# A helical minibinder against a Rhodobium CENP-V/GFA protein

The starting design is a 67-residue minibinder that rests its second and third helices against a CENP-V/GFA domain-containing protein from Rhodobium. All structures and binding effects described here are predicted by computation, not measured.

Target sequence: MADEVFCEGGCHCGNVRYRMLKKPLIVHACHCHQCQCISGSAFVMNALVEADAVELTSGTVSSFHFPGTCHTAFFCPDCATHVWSTYTGGRLSACRFVRVGTLDDPDLAPPDVHIFTSSKQAWVPIPEGVPQFPEFYRHKDVWSAESLARMEPYWQRARAGGTA

Starting binder: GLEEEIKKLLDKLKQAAQALVETISDDEDIVFKILDLFQNELRKFNIFFYMDAYEKIFDFIDKIRKQ

Around the start of helix 2, the binder's acidic Asp26, Asp27, Glu28 and Asp29 form salt bridges with the target's Arg91, Arg138, Lys140 and Arg159. Binder Phe32, Tyr50, Met51 and Tyr54 gather around target Phe136, part of a hydrophobic patch with Phe116 and Leu92. Further along helix 3, binder Glu55 and Phe58 lie against the target's Gly89 to Leu92 segment.

Each round makes substitutions in the binder and compares the result with the reference, the best design so far.

## The acidic cluster and the hydrophobic patch

Round 1 changes aspartate 26 to leucine, tyrosine 54 to histidine and phenylalanine 58 to tyrosine. Together they are predicted to impair binding. The variant has no reliable pose, so its contacts are unknown. Leucine cannot keep the salt bridge to target Lys140, and histidine offers less hydrophobic surface to target Leu92 and Phe136, but no one substitution can be blamed.

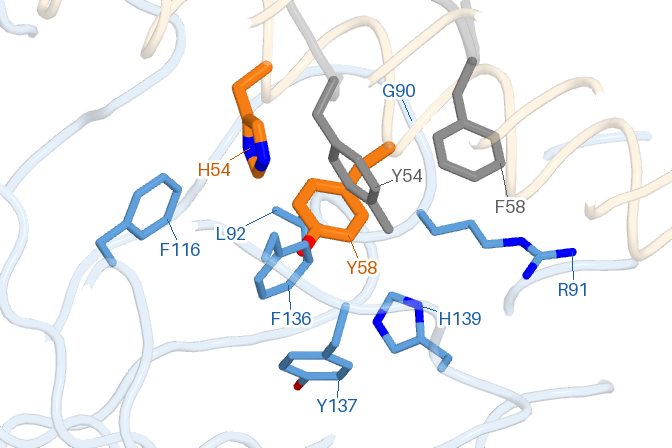
Tyrosine 54 to histidine and phenylalanine 58 to tyrosine, overlaid on the earlier pose near target Arg91, Leu92 and Phe136, with old side chains gray, new ones orange and target residues blue. Throughout, dashed lines are the polar contacts of just the one model drawn; only those that persist from model to model count as bonds in the text.

Round 2 combines aspartate 29 to methionine, phenylalanine 32 to leucine and tyrosine 54 to asparagine. Again the prediction is impaired binding, with no dependable placement. Asp29 pairs with target Arg138 and Lys140 in the reference, so the variant gives up a complementary charge along with both rings beside target Phe136.

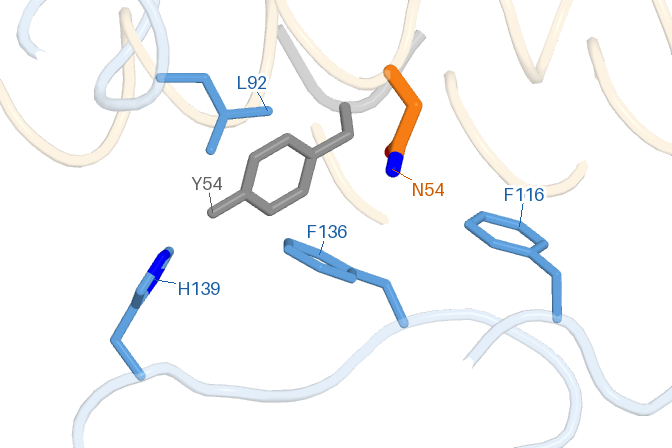
Tyrosine 54 to asparagine, overlaid on the earlier pose by target Leu92, Phe116, Phe136 and His139.

In round 3, aspartate 26 to asparagine, glutamate 28 to leucine and tyrosine 50 to glutamine are predicted to impair binding. The pose is uncertain. Glu28 normally pairs with target Arg91 and hydrogen-bonds to the side chain and backbone of target His139. Neutralizing it and Asp26, while removing the ring against target Phe116, plausibly loosens both regions.

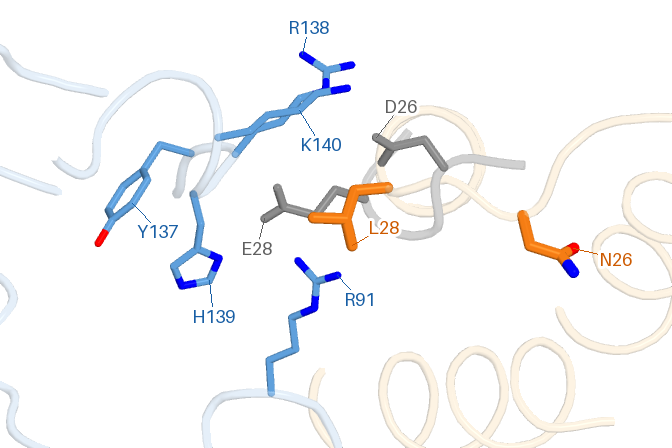
Glutamate 28 to leucine and aspartate 26 to asparagine, overlaid on the earlier pose near target Arg91, His139 and Lys140.

## Along helices 2 and 3

Round 4 changes lysine 33 to aspartate and isoleucine 47 to aspartate. The pair is predicted to improve binding greatly and becomes the reference. Neither old residue has a steady target contact. Asp47, on helix 3, now nestles against target Cys32 and His33, hydrogen-bonding to the His33 backbone and to Ser119, as a short carboxylate is well suited to do. Asp33 only grazes target Arg138, though reversing its charge may help beside this basic surface. The two contributions cannot be separated.

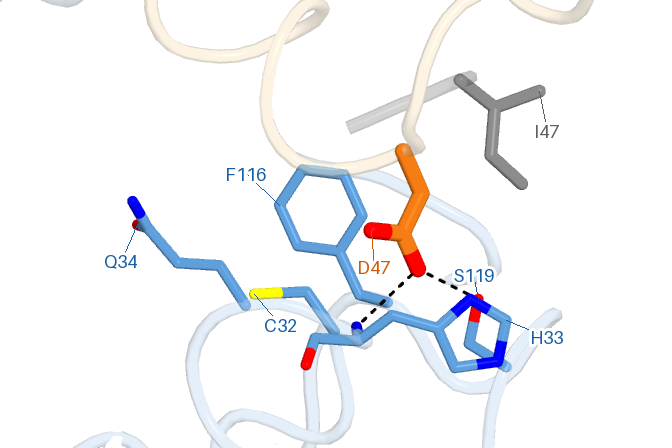
Isoleucine 47 to aspartate, with target Cys32, His33, Gln34, Phe116 and Ser119.

Round 5 tries glutamate 28 to arginine, arginine 43 to phenylalanine and glutamate 55 to leucine. A severe impairment of binding is predicted, and no pose is trustworthy. Arg28 would bring positive charge toward target Arg91. Phe43 cannot keep the reference's salt bridge to target Glu135, and leucine's side chain cannot hydrogen-bond to the target backbone from Gly90 to Leu92.

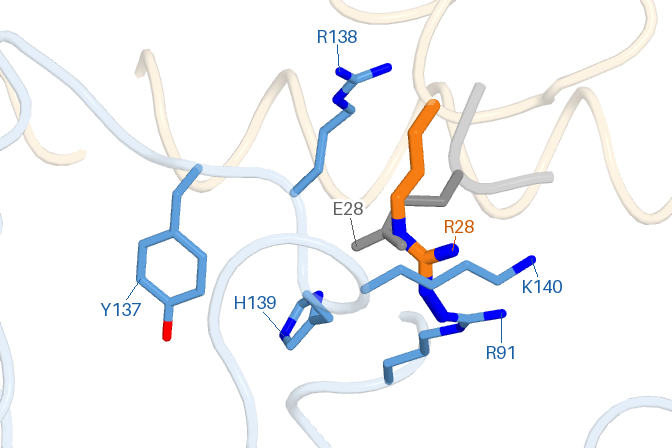
Glutamate 28 to arginine, with target Arg91, Arg138, His139 and Lys140.

Round 6 takes phenylalanine 58 to tyrosine alone. It is predicted to improve binding and is carried forward. Either ring lies against target Gly90 and Arg91, and the hydroxyl may suit this partly polar surface, although the contacts do not establish why. Elsewhere, Asp33 gains a salt bridge to target Arg138, while Tyr54 loses its hydrogen bond to target His139. Round 1 included this same substitution, showing how a combination can mask a useful change.

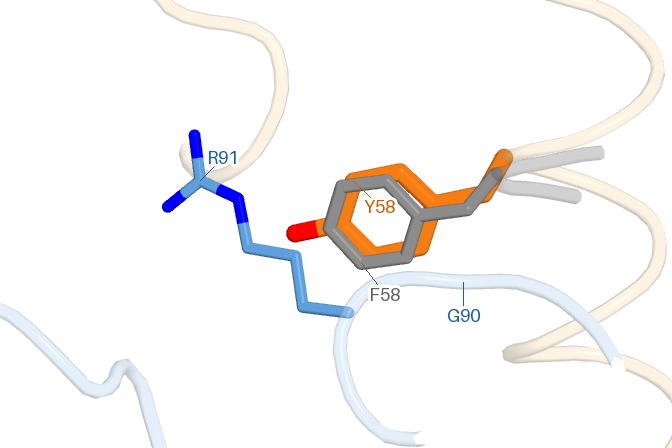
Phenylalanine 58 to tyrosine, with target Gly90 and Arg91.

Round 7 introduces glutamate 28 to alanine, arginine 43 to alanine and glutamate 55 to arginine. These are predicted to impair binding sharply, leaving the placement unresolved. The alanines remove the salt bridges to target Arg91 and Glu135, and Arg55 would add positive charge near Arg91.

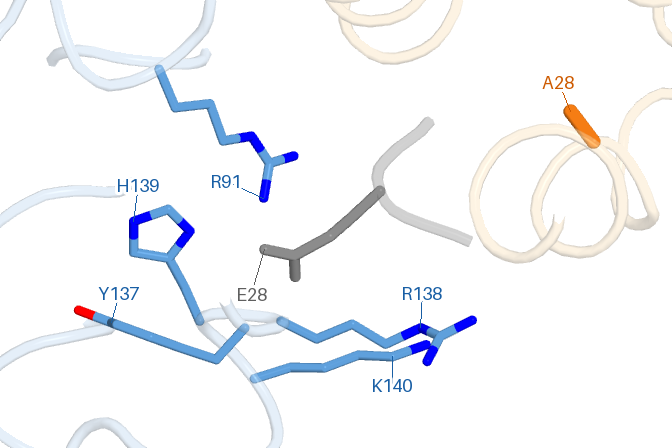
Glutamate 28 to alanine, overlaid on the earlier pose among target Arg91, Arg138, His139 and Lys140.

## Helix 3 and the neighboring charged sites

Round 8 changes phenylalanine 48 to glutamine, methionine 51 to isoleucine and aspartate 62 to tyrosine. The set is predicted to improve binding and becomes the reference. Gln48 keeps the contacts with target Gln34 and Thr69, polar neighbors that suit an amide. Ile51 retains target Phe116 and Phe136 and adds Tyr87. Tyr62 reaches target Gly90, Ala158 and Arg159, where aspartate had no lasting contact. Any of these could contribute.

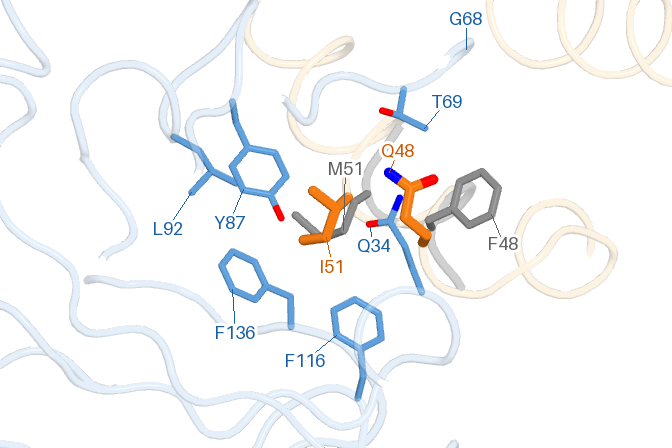
Methionine 51 to isoleucine and phenylalanine 48 to glutamine, with target Gln34, Thr69, Tyr87, Phe116 and Phe136.

Round 9 follows with glutamine 48 to glutamate and isoleucine 51 to leucine, which are predicted to impair binding. Glu48 keeps the same neighbors, but Leu51 no longer meets target Tyr87, and binder Asp47, Tyr50 and Asp52 also lose some packing. Isoleucine's branching may fit better, though the added charge could equally be responsible.

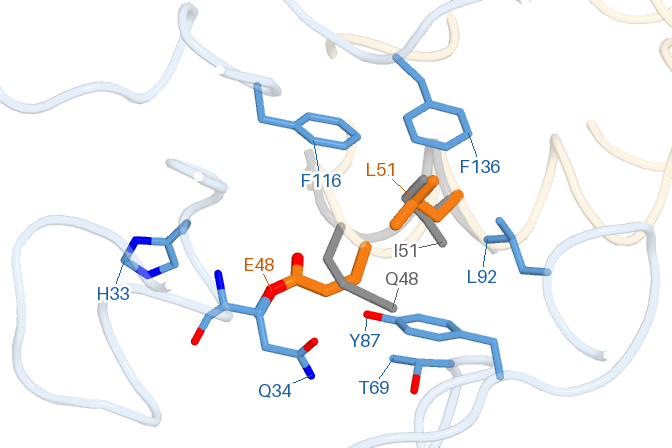
Isoleucine 51 to leucine and glutamine 48 to glutamate, with target Gln34, Thr69, Tyr87, Phe116 and Phe136.

In round 10, glutamate 28 to isoleucine and arginine 43 to phenylalanine bring a large predicted impairment of binding. No convincing pose emerges. Hydrophobic side chains can replace neither the hydrogen bonds to the backbone of target His139 and Lys140 nor the salt bridge to target Glu135.

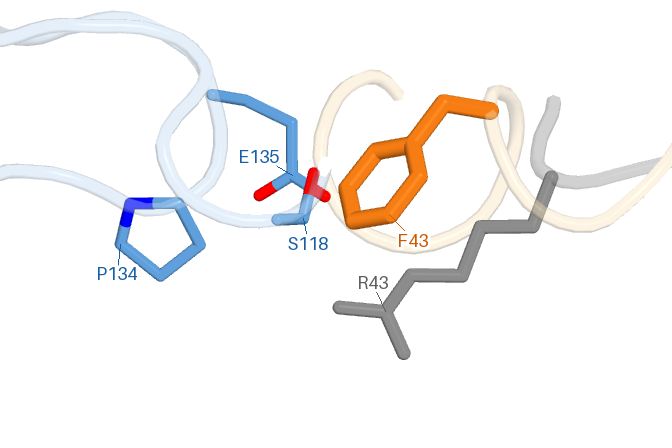
Arginine 43 to phenylalanine, overlaid on the earlier pose beside target Ser118, Pro134 and Glu135.

Round 11 makes one substitution, aspartate 47 to tyrosine. Binding is predicted to be greatly impaired. The ring touches target Cys32 and Gln34, but the hydrogen bonds to the target's His33 backbone and Ser119 disappear. Since isoleucine made no steady contact here either, the site appears to favor a compact hydrogen-bond acceptor over bulk.

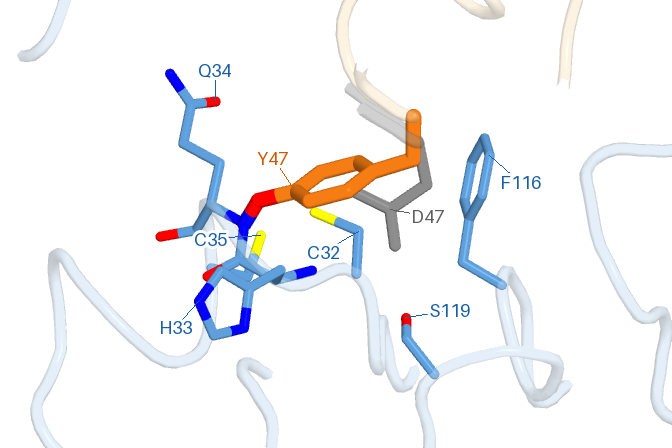
Aspartate 47 to tyrosine, with target Cys32, His33, Gln34 and Ser119.

Round 12 combines glutamate 28 to tyrosine, aspartate 33 to isoleucine and tyrosine 54 to phenylalanine. They are predicted to impair binding heavily, and the pose is unreliable. Phenylalanine preserves the ring that meets target Leu92 and Phe136, so suspicion falls more on the acids lost near target Arg138.

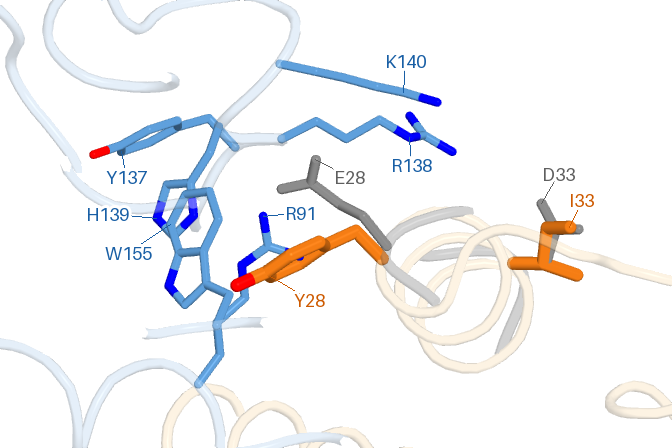
Glutamate 28 to tyrosine and aspartate 33 to isoleucine, overlaid on the earlier pose near target Arg91, Arg138, His139 and Lys140.

## Around the target's Phe136 and Gly90

Round 13 changes tyrosine 50 to arginine and aspartate 59 to glutamine. Predicted binding is essentially unchanged, and the reference stays. Arg50 keeps contact with target Phe116 and trades Phe136 for a salt bridge to Glu135, while Gln59 settles against target Gly89. The gains and losses may cancel.

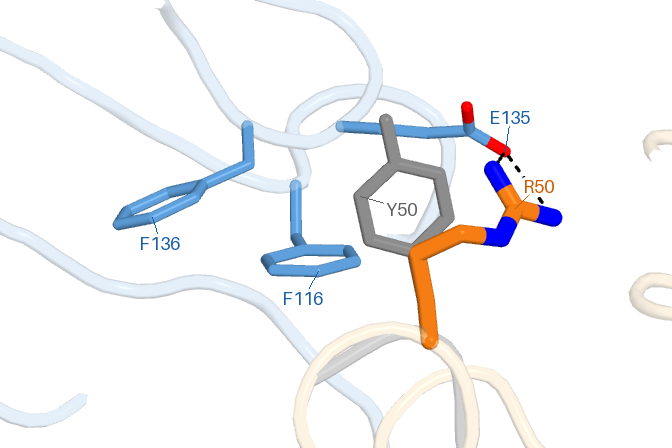
Tyrosine 50 to arginine, with target Phe116, Glu135 and Phe136.

In round 14, tyrosine 58 to alanine is predicted to impair binding greatly. In the current reference, Tyr58 covers target Gly90 and Arg91 and hydrogen-bonds to the arginine, whereas alanine scarcely reaches either. Binder Tyr54 picks up contact with Arg91, evidently without compensating. Glycine leaves the backbone exposed, which probably makes a broad, flat ring valuable here.

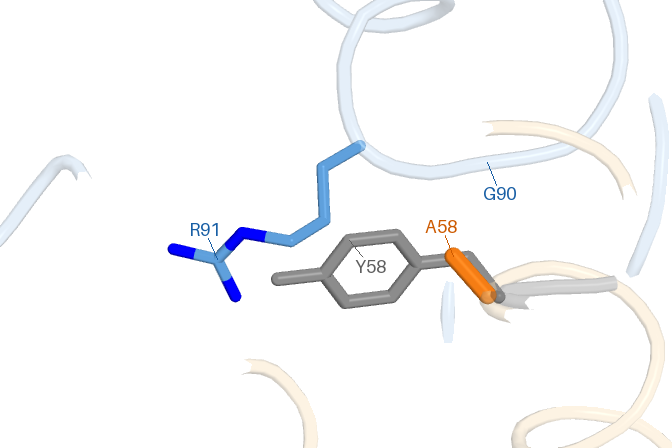
Tyrosine 58 to alanine, with target Gly90 and Arg91.

Round 15 pairs tyrosine 50 to methionine with tyrosine 54 to glutamate. The predicted result is much impaired binding, without a credible pose. Both rings leave target Phe136, and glutamate would place a charge against the hydrophobic patch, a likely penalty.

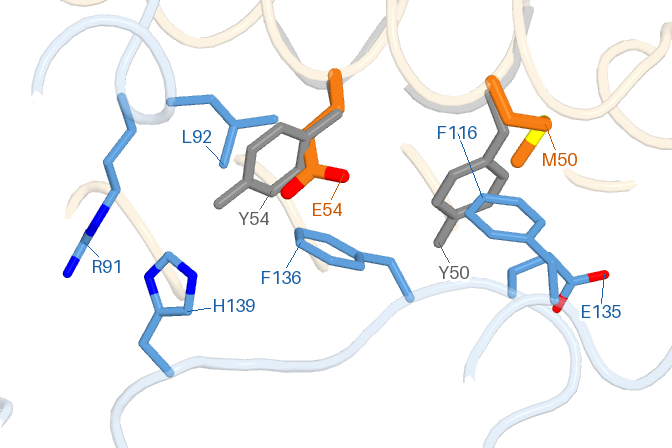
Tyrosine 50 to methionine and tyrosine 54 to glutamate, overlaid on the earlier pose by target Leu92, Phe116, Glu135 and Phe136.

Round 16 changes tyrosine 54 to methionine and glutamate 55 to glutamine. This pair is predicted to improve binding and becomes the reference. Met54 maintains contact with target Leu92 and Phe136, so a ring is not required. Gln55, whose amide can donate as well as accept, hydrogen-bonds to the target backbone at Thr88 and Gly89 instead of Gly90 through Leu92. Binder Asp59 gains a bond to the Gly90 backbone, while Tyr58 loses its bond to target Arg91. Neither substitution is tested alone.

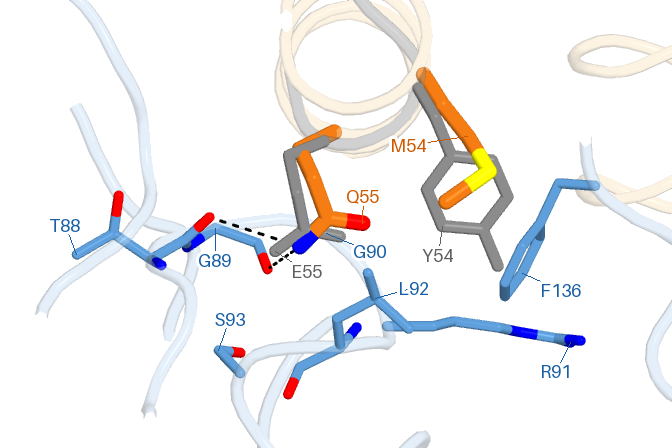
Glutamate 55 to glutamine and tyrosine 54 to methionine, with target Thr88, Gly89, Gly90, Leu92 and Phe136.

## The ends of the interface

Round 17 tries glutamate 28 to tyrosine, aspartate 29 to methionine and lysine 66 to phenylalanine. Predicted binding is severely impaired, and the placement is again uncertain. Lys66 contacts only target Ala160, so the likelier cause is the loss of the acids paired with target Arg91, Arg138 and Lys140.

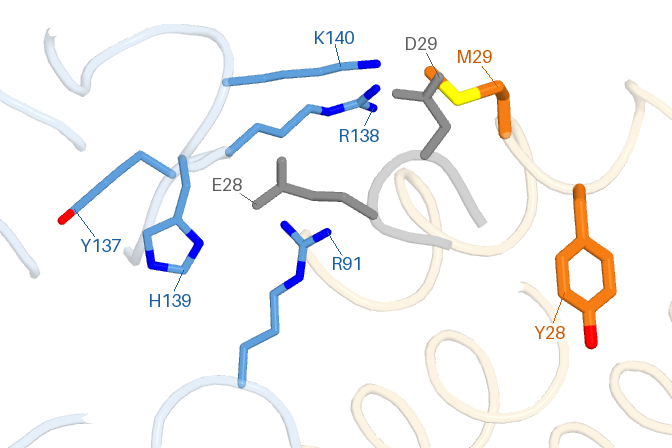
Glutamate 28 to tyrosine and aspartate 29 to methionine, overlaid on the earlier pose near target Arg91, Arg138 and Lys140.

In round 18, phenylalanine 32 to leucine and aspartate 59 to tyrosine are predicted to impair binding markedly. The smaller Leu32 keeps target Arg138 but loses Phe136 and Tyr137. Tyr59 only brushes target Gly89 and lacks aspartate's bond to the Gly90 backbone, and binder Tyr62 loses touch with target Gly90 and Ala158. Both sites may share the cost.

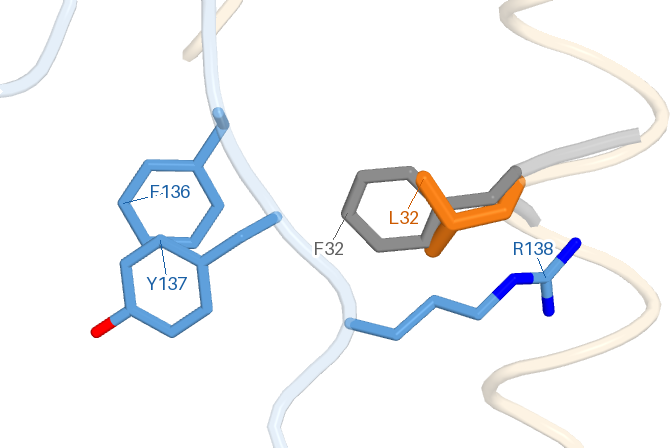
Phenylalanine 32 to leucine, with target Phe136, Tyr137 and Arg138.

Round 19 changes phenylalanine 32 to tyrosine, aspartate 52 to leucine and tyrosine 62 to asparagine. The combination is predicted to impair binding greatly and yields no reliable pose. Leucine cannot reproduce aspartate's hydrogen bond to the backbone of target Cys70, and asparagine is probably too small to span target Gly90, Ala158 and Arg159. The effect of the hydroxyl at position 32 remains unknown.

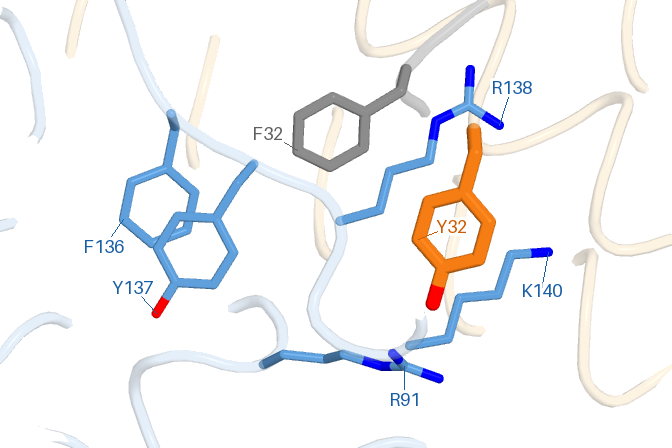
Phenylalanine 32 to tyrosine, overlaid on the earlier pose beside target Phe136, Tyr137 and Arg138.

## What this target wants from a binder

The best design is the reference from round 16, which also carries the substitutions of rounds 4, 6 and 8. It has a confidently modelled interface and is predicted to bind far better than the start.

Final binder: GLEEEIKKLLDKLKQAAQALVETISDDEDIVFDILDLFQNELRKFNDQFYIDAMQKIYDFIYKIRKQ

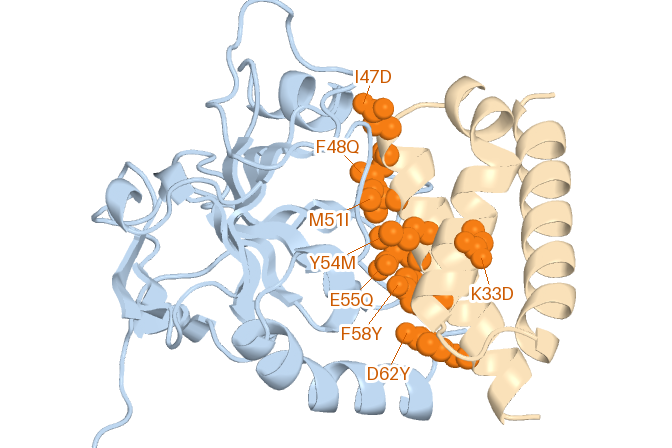
The final complex, with the target pale blue, the binder pale orange and side chains that differ from the start as orange spheres.

The clearest predictions, from single substitutions, favor aspartate at binder position 47, hydrogen-bonded to the target's His33 backbone and Ser119, and tyrosine at 58, over target Gly90 and Arg91. They disfavor a bulky ring at the first site and a small side chain at the second.

The other preferences rest on combined changes. The predictions favor acids at binder positions 26 to 29 and 33, facing the target's basic residues, and Arg43 opposite target Glu135. Every variant that replaces Glu28 loses its reliable pose. Around target Phe136, they favor hydrophobic packing from binder Phe32, Ile51 and Met54, with tyrosine or possibly arginine at 50. Along the rest of helix 3, they favor polar Gln48, backbone hydrogen bonds from Asp52, Gln55 and Asp59, and the reach of Tyr62 toward target Ala158 and Arg159.

The changes to avoid, on these predictions, are stripping charge from the acidic cluster, putting polar side chains at position 54, shrinking Phe32, and exchanging side chains that bond to the target backbone for hydrophobic ones.